The target is a DUF4224 domain-containing protein from Burkholderiales.

Target sequence: MNDYLSMHELAELIGCKANQRALMMKWLTAHRWRYVVDAHGQPKVARAYRDKKLGIANEIENKKHDETPNLKAFAHA

Starting nanobody sequence: QVQLVETGGGLVQAGGSLRLSCATSGFISNIIAMGWYRQAPGKERELVASIMTSGYPRYADSVKGRFTISRDNAKNTISLEMNSLKPDDTAVYYCNIIRRSYGFKSNWGQGTQVTVSS

Computed backbone of the complex, before any changes:
């Protein structure tokens, strides 16, 4: 199992097409999701993070207060 | 409106098996994940098994190898086959669906009691 969502999985999560990476990043930033951008410009969201945000992780939910640091995304603006 | 109905709960002796089913009422679009959660008295609700629309199923460590989640996409139903049941599996089991809807929306069933006697 990959540590990061595929572009198809991310598209399904967000409700867009798999080739719409700019829309994906706009959505992730607006909804304060944690992500990074790789060297090819693709947004990367950790699978474990997605599971925790959706409440399907089996660990104690410990949302680090408002810890959605999208500083990298804002730096691109 | 979406309603989820769990069936298949009951009383079983340790080592026994049960099969839970979850049926939906009405049409459901934009499903991201379906799953089973459980809550024992005095404890927090915990994930038992989950299946993403486009991914492999996932299981809590405590049930791996004993429980199997399956999904019937044509009927939008999920099942949980529970084998080698232990008293620690005693809980109310809830069906859950996560959908995309201006963010994410969860729908929960009413729950079905599973009791495993020693």
């Amino acid at each position: 199992m990959n540590d990061y969502l595929s572009m198809h999985e991310l598209a399904e999560l967000i409700g867009c097409k798999a080739n719409q990476r700019a829309l994906m990043m706009k959505w992730l930033t607006a909804h304060r999701w944690r992500y990074v951008v790789d060297a090819h410009g693709q947004p990367k969201v950790a699978r474990a993070y997605r599971d925790k945000k959706l409440g399907i992780a089996n660990e104690i939910e410990n949302k680090k207060h408002d810890e959605t640091p999208n500083l990298k995304a804002f730096a691109h603006a | 409106q979406v309603q989820l109905v769990e069936t298949g709960g009951g009383l079983v002796q340790a080592g026994g098996s049960l099969r839970l089913s979850c049926a939906t009422s009405g049409f459901i679009s934009n499903i991201i994940a379906m799953g089973w959660y459980r809550q024992a008295p005095g404890k927090e609700r915990e994930l038992v098994a989950s299946i993403m629309t486009s991914g492999y199923p996932r299981y809590a460590d405590s049930v791996k190898g004993r429980f199997t989640i399956s999904r019937d996409n044509a009927k939008n139903t999920i099942s949980l086959e529970m084998n080698s049941l232990k008293p620690d599996d005693t809980a109310v089991y809830y069906c859950n669906i996560i959908r995309r809807s201006y963010g994410f929306k969860s729908n929960w069933g009413q729950g079905t009691q599973v009791t495993v006697s020693s």

All structures here are computed rather than measured, so every effect on binding is a prediction.

Design 1 carries I32L and A33G in the binder's CDR1, with T53S and R58F in CDR2. Originally, I32 rests against target L13, A33 has no steady partner, T53 grazes target E12, and R58 forms a salt bridge with target D51. The binder is now predicted to bind less readily. It cannot be placed reliably; losing the salt bridge is one possible cause. The starting sequence remains the parent.

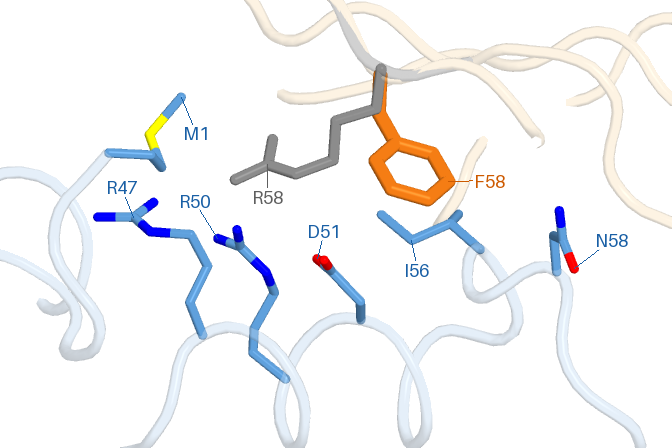
R58F laid onto the parent's pose, with the old side chain gray, the new one orange, and target M1, R47, R50, D51, I56 and N58 blue. The close-ups each come from a single predicted structure, whose polar contacts are dashed; only those that persist from model to model count as bonds in the text.

Design 2 pairs R58F with I98V in CDR3, where I98 lies against target L54. Our calculations indicate that the pair disfavors complex formation. No dependable pose emerges. Phenylalanine cannot supply the charge that meets target D51, and the shorter valine may fall short of target L54.

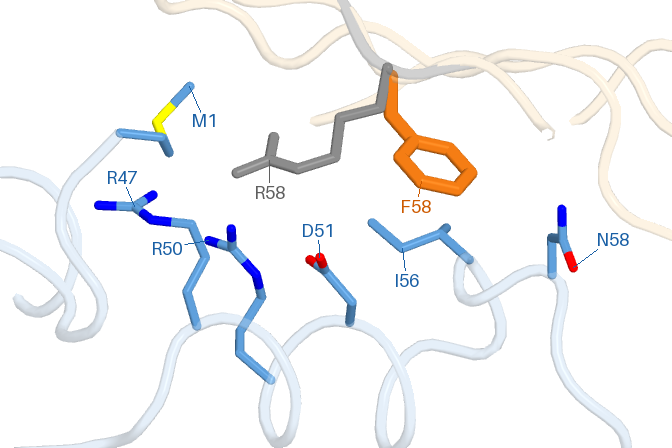
R58F laid onto the parent's pose, near target R47, R50, D51 and I56.

For design 3, consider S54E in CDR2 with I98L. Binder S54 brushes target E9 and E12, while I98 meets target L54. The pair tends to worsen predicted binding. The placement is uncertain, but a glutamate beside two target glutamates would plausibly be repelled.

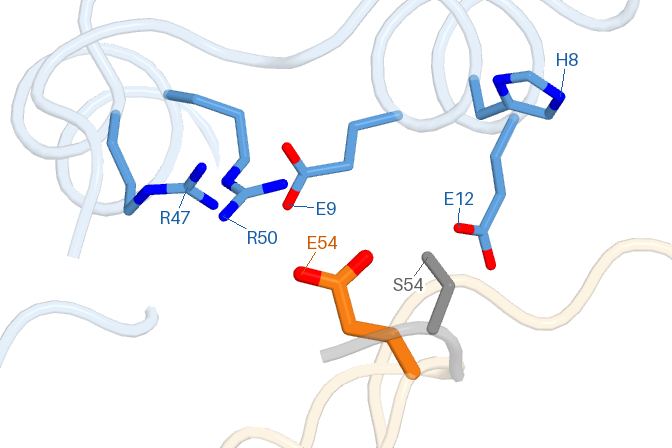
S54E with target H8, E9, E12, R47 and R50.

Design 4 makes M52F, Y56E and R58K in CDR2, plus Y102G in CDR3. Binder M52, Y56 and R58 contact target R50, M1 and D51, respectively; Y102 has no steady contact. Carrying these mutations, the binder is predicted to bind far better than the parent sequence, and replaces it.

F52 spreads across target R50, L54 and I56. E56 forms salt bridges with target R47 and R50, despite the like charge of target E9 nearby, and K58 pairs with target D51 and E61. G102 skims target H31, and I98 gains target I56. Broader nonpolar packing and complementary charges probably explain the gain, though no mutation is isolated.

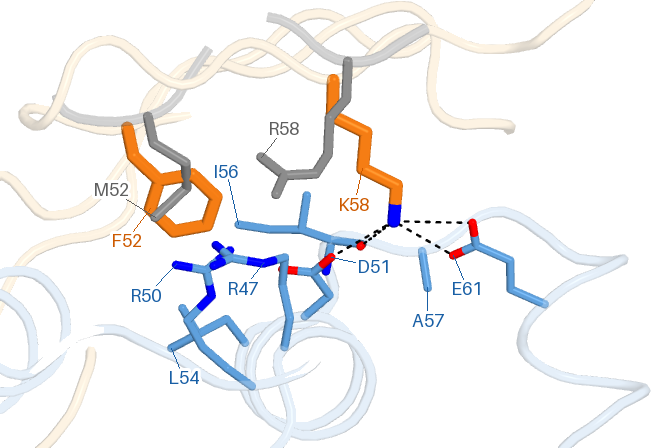
R58K and M52F with target R50, D51, L54, I56 and E61.

Design 5 introduces I32V and A33V in CDR1, where I32 sits against target L13 and A33 now grazes target I56. The binder is expected to bind more readily, and this becomes the parent sequence. V32 only brushes target E12 and L13, and V33 target L54 and I56. Framework Y37 loses its hydrogen bond to the backbone of target G55, and I98 leaves target I56. These contacts do not explain the gain.

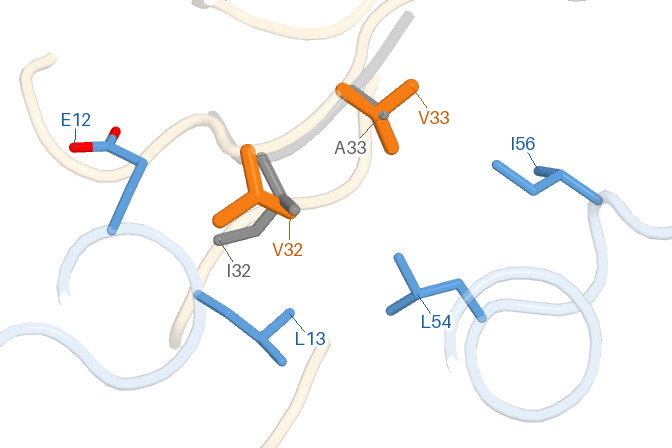
I32V and A33V with target E12, L13, L54 and I56.

Design 6 combines F52A with G103V in CDR3. F52 covers target R50, L54 and I56, and G103 lightly touches target H31. Our calculations indicate that the pair strongly disfavors complex formation. The pose is unresolved. Alanine probably leaves the ring's space unfilled, and valine may restrict the loop.

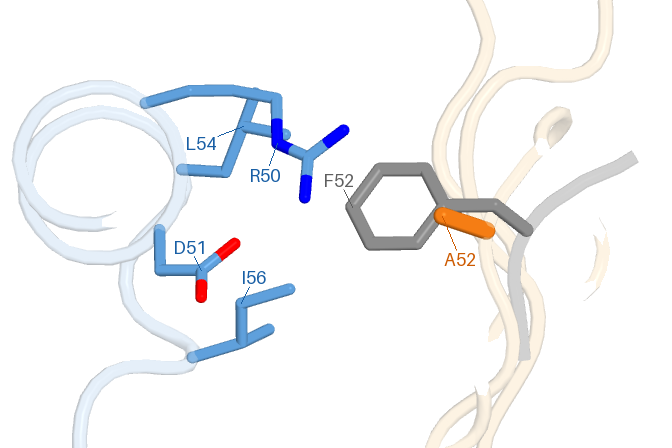
F52A laid onto the parent's pose, near target R50, D51, L54 and I56.

In design 7, consider V32M and F52I. V32 skims target E12 and L13, while F52 spans target R50, L54 and I56. Predicted binding worsens greatly, with no trustworthy placement. Isoleucine is hydrophobic but may not reproduce a flat ring's reach, and methionine could crowd position 32.

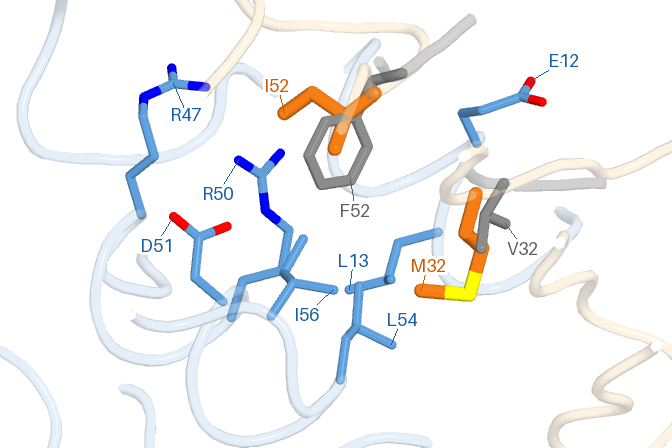
F52I and V32M laid onto the parent's pose, near target E12, L13, R50, L54 and I56.

Design 8 makes S29T in CDR1, S50W in CDR2, and R100K and F104N in CDR3. S29 has no steady partner, and S50 grazes target I56. R100 hydrogen-bonds to the backbone of target E12 and lies along target I14 and G15; F104 nestles among target L13, W27, W33 and L54. With these mutations, the binder is predicted to bind far worse than the parent sequence. New contacts cannot be assigned. A small polar asparagine in that hydrophobic cluster is a likely cost, though any of the four could contribute.

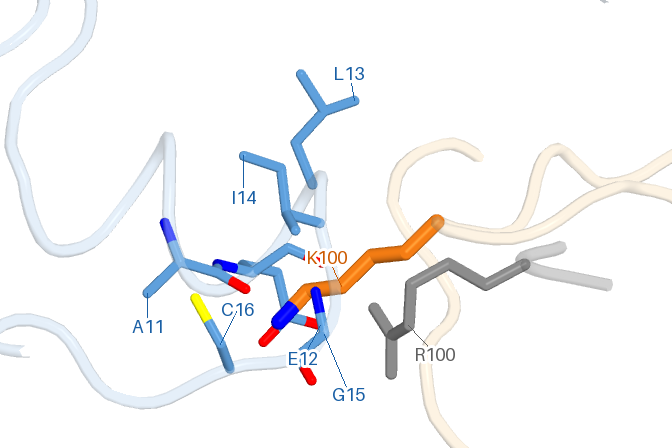
R100K laid onto the parent's pose, near target E12, L13, I14 and G15.

Design 9 carries S29Q and I31F, at CDR1 positions without steady target contacts. The binder is now predicted to bind much less readily. Neither new side chain engages the target. Y37 regains its bond to target G55, while F104 loses target W33. An indirect effect on loop shape is possible, but the contacts hardly explain so large a loss.

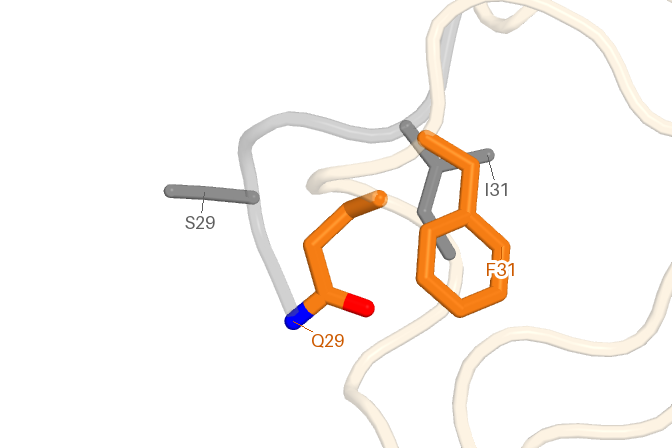
S29Q and I31F, with no target residue close enough to draw.

Design 10 joins P57I in CDR2 with F104Y. P57 makes no lasting contact, whereas F104 meets target L13, W27, W33 and L54. Our calculations indicate that this combination strongly disfavors the complex. Without a reliable pose, it is unclear whether the added hydroxyl, the freer backbone or their combination is responsible.

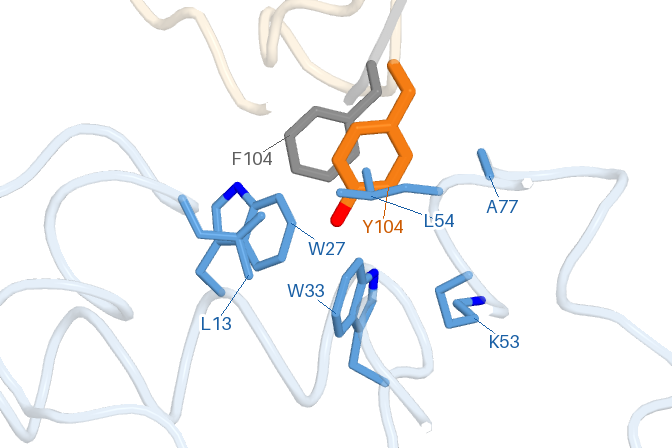
F104Y laid onto the parent's pose, near target L13, W27, W33 and L54.

For design 11, consider S29Y and K58Y. S29 lacks a partner, and in this parent's model K58 lies against target I56 and A57. The pair tends to worsen computed binding sharply, leaving the pose undetermined. As with R58F, an aromatic ring removes positive charge near target D51, which may be the shared problem.

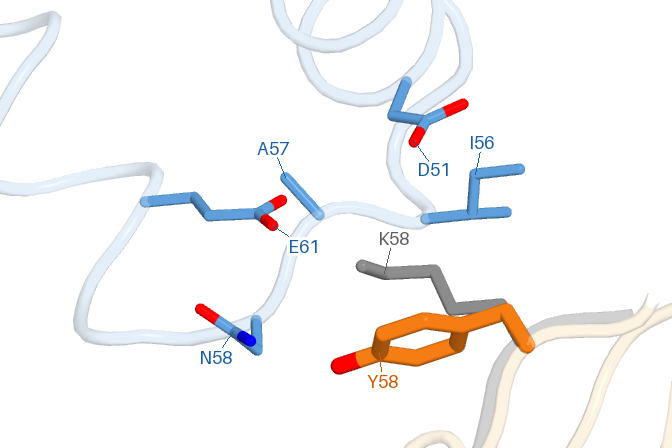
K58Y laid onto the parent's pose, near target D51, I56, A57 and E61.

Design 12 makes V32D and G102Q. V32 lightly touches target E12 and L13, and G102 has a backbone hydrogen bond with target H31. Carrying both, the binder is expected to bind far worse than the parent sequence. Its placement is uncertain, but aspartate seems poorly suited to a glutamate and a leucine as neighbors, and glutamine may alter the CDR3 backbone.

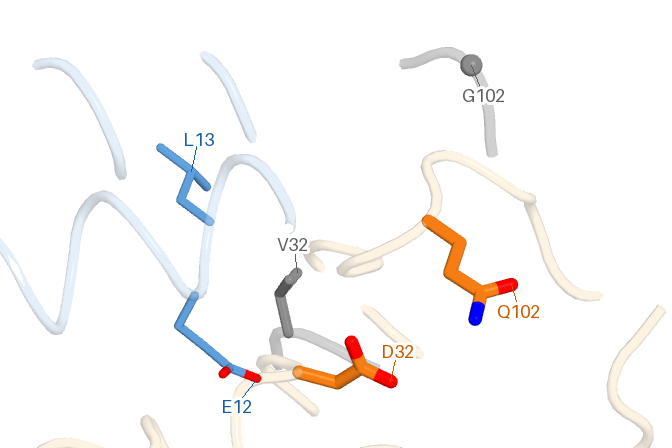
G102Q and V32D laid onto the parent's pose, near target E12 and L13.

Design 13 puts S50V and P57I into CDR2. S50 just reaches target I56, and P57 has no steady contact. The binder is now predicted to bind more readily, and both mutations are carried forward. V50 settles against target I56, while I57 stays unengaged. V32 closes onto target L13, and F52 loses target L54. A nonpolar partner for target I56 plausibly helps, and P57I, also present in design 10, is evidently tolerated here.

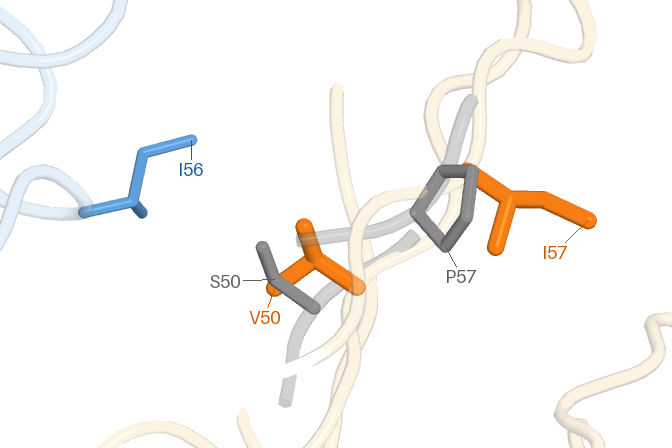
S50V and P57I with target I56.

Design 14 combines S54R and F104W. S54 brushes target H8 and E9, and F104 occupies the cluster of target L13, W27, W33 and L54. Our calculations indicate that the pair strongly disfavors complex formation. The pose shifts: R54 lies against target H8, E9 and E12, and W104 keeps the cluster except for W33. V32 loses target L13, and the hydrogen bonds from T53 to target E12 and G102 to target H31 disappear. The bulkier side chains may push the binder out of register.

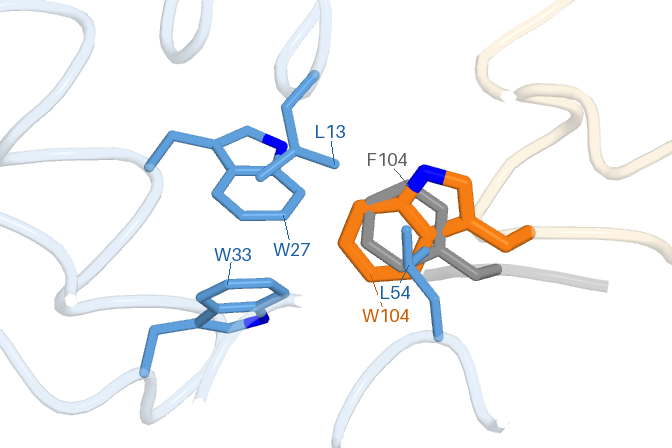
F104W with target L13, W27, W33 and L54.

In design 15, consider G102N and F104Y. G102 has its backbone bond with target H31, and F104 sits in the hydrophobic cluster. The pair leaves predicted binding about the same, so the parent sequence stays. Y104 retains the whole cluster and hydrogen-bonds to the backbone of target L13, but N102 has no steady contact and V32 loses target L13. Gains and losses may cancel. Both mutations of design 10 are present, so their effect appears to depend on context.

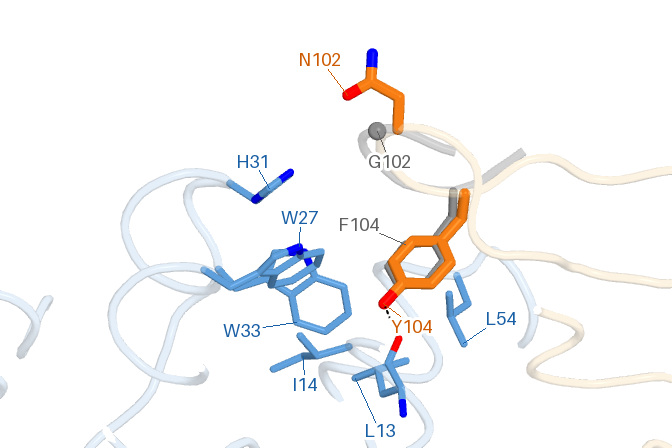
F104Y and G102N with target L13, W27, H31, W33 and L54.

Design 16 makes V33G and E56F. V33 has no steady contact in this parent, while E56 forms salt bridges with target R47 and R50, close to target E9. So mutated, the binder is predicted to bind far worse than the parent sequence. No reliable pose results. Losing the salt bridges is a likely cause, and glycine may also loosen CDR1.

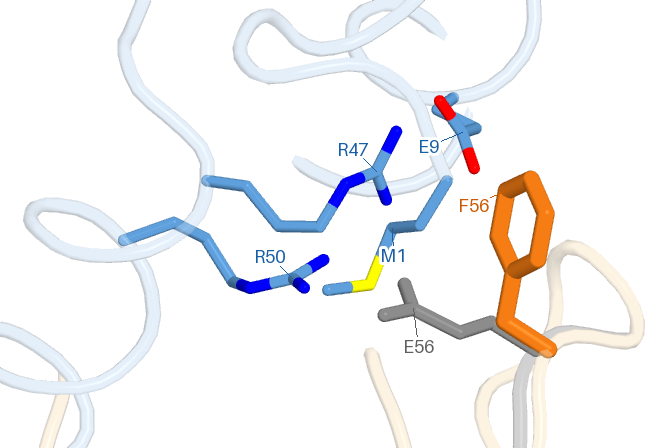
E56F laid onto the parent's pose, near target M1, E9, R47 and R50.

Design 17 carries V33L and E56Y, again replacing the unengaged valine and the partner of target R47 and R50. The binder is expected to bind much less readily. L33 reaches target I56, and Y56 rests on target M1 and R47. Y37 and T53 gain backbone hydrogen bonds with target G55 and E12, respectively; F52 recovers target L54, and V32 loses target L13. The added contacts apparently cannot replace the charge pairing.

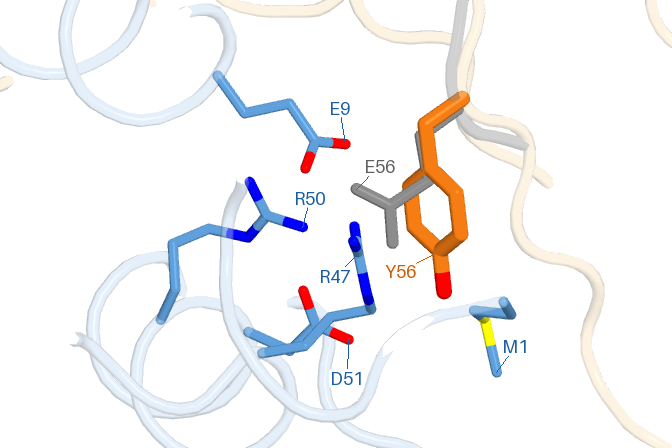
E56Y with the parent laid onto the new pose, near target M1, E9, R47, R50 and D51.

Design 18 pairs M34R in CDR1 with S54A. M34 has no steady partner, and S54 skims target H8 and E9. Our calculations indicate that the pair favors complex formation, and both are kept. A54 fits against target E9 and E12, while R34 stays unengaged. T53 trades its hydrogen bond to target E12 for packing, and R100 gains a salt bridge to that glutamate. Alanine may allow a closer fit to the helix, though an indirect effect of R34 remains possible.

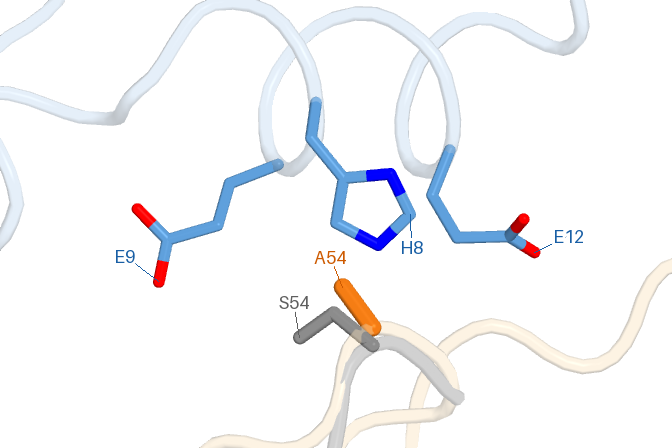
S54A with the parent laid onto the new pose, near target H8, E9 and E12.

Design 18 is the best overall, with a confidently modeled interface and far better predicted binding than the start.

Final sequence: QVQLVETGGGLVQAGGSLRLSCATSGFISNIVVRGWYRQAPGKERELVAVIFTAGEIKYADSVKGRFTISRDNAKNTISLEMNSLKPDDTAVYYCNIIRRSGGFKSNWGQGTQVTVSS

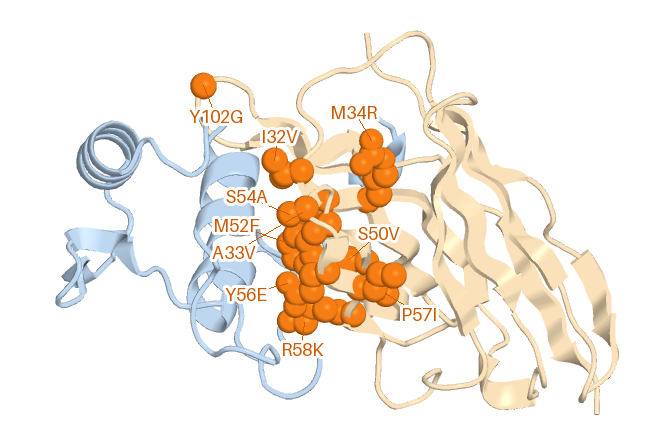
The whole final complex, with the target pale blue, the binder pale orange, and side chains that differ from the start as orange spheres.

The predictions favor a binder that combines nonpolar packing with matched charges. Binder F104 fills the cluster of target L13, W27, W33 and L54, with tyrosine tolerated in one setting. F52 covers target R50 and I56, supported by valines at 33 and 50 near target I56, V32 on target L13, and I98 on target L54. The favored charges are glutamate at 56 for target R47 and R50, a positive residue at 58 for target D51, and arginine at 100 for target E12. Binder position 54 appears best kept small and neutral.

The predictions argue against aromatics at 56 or 58, acids at 32 or 54, loss of the ring at 52 or 104, and added bulk at 54 and 104 together. Because every design changes several residues, each preference is an inference from combinations.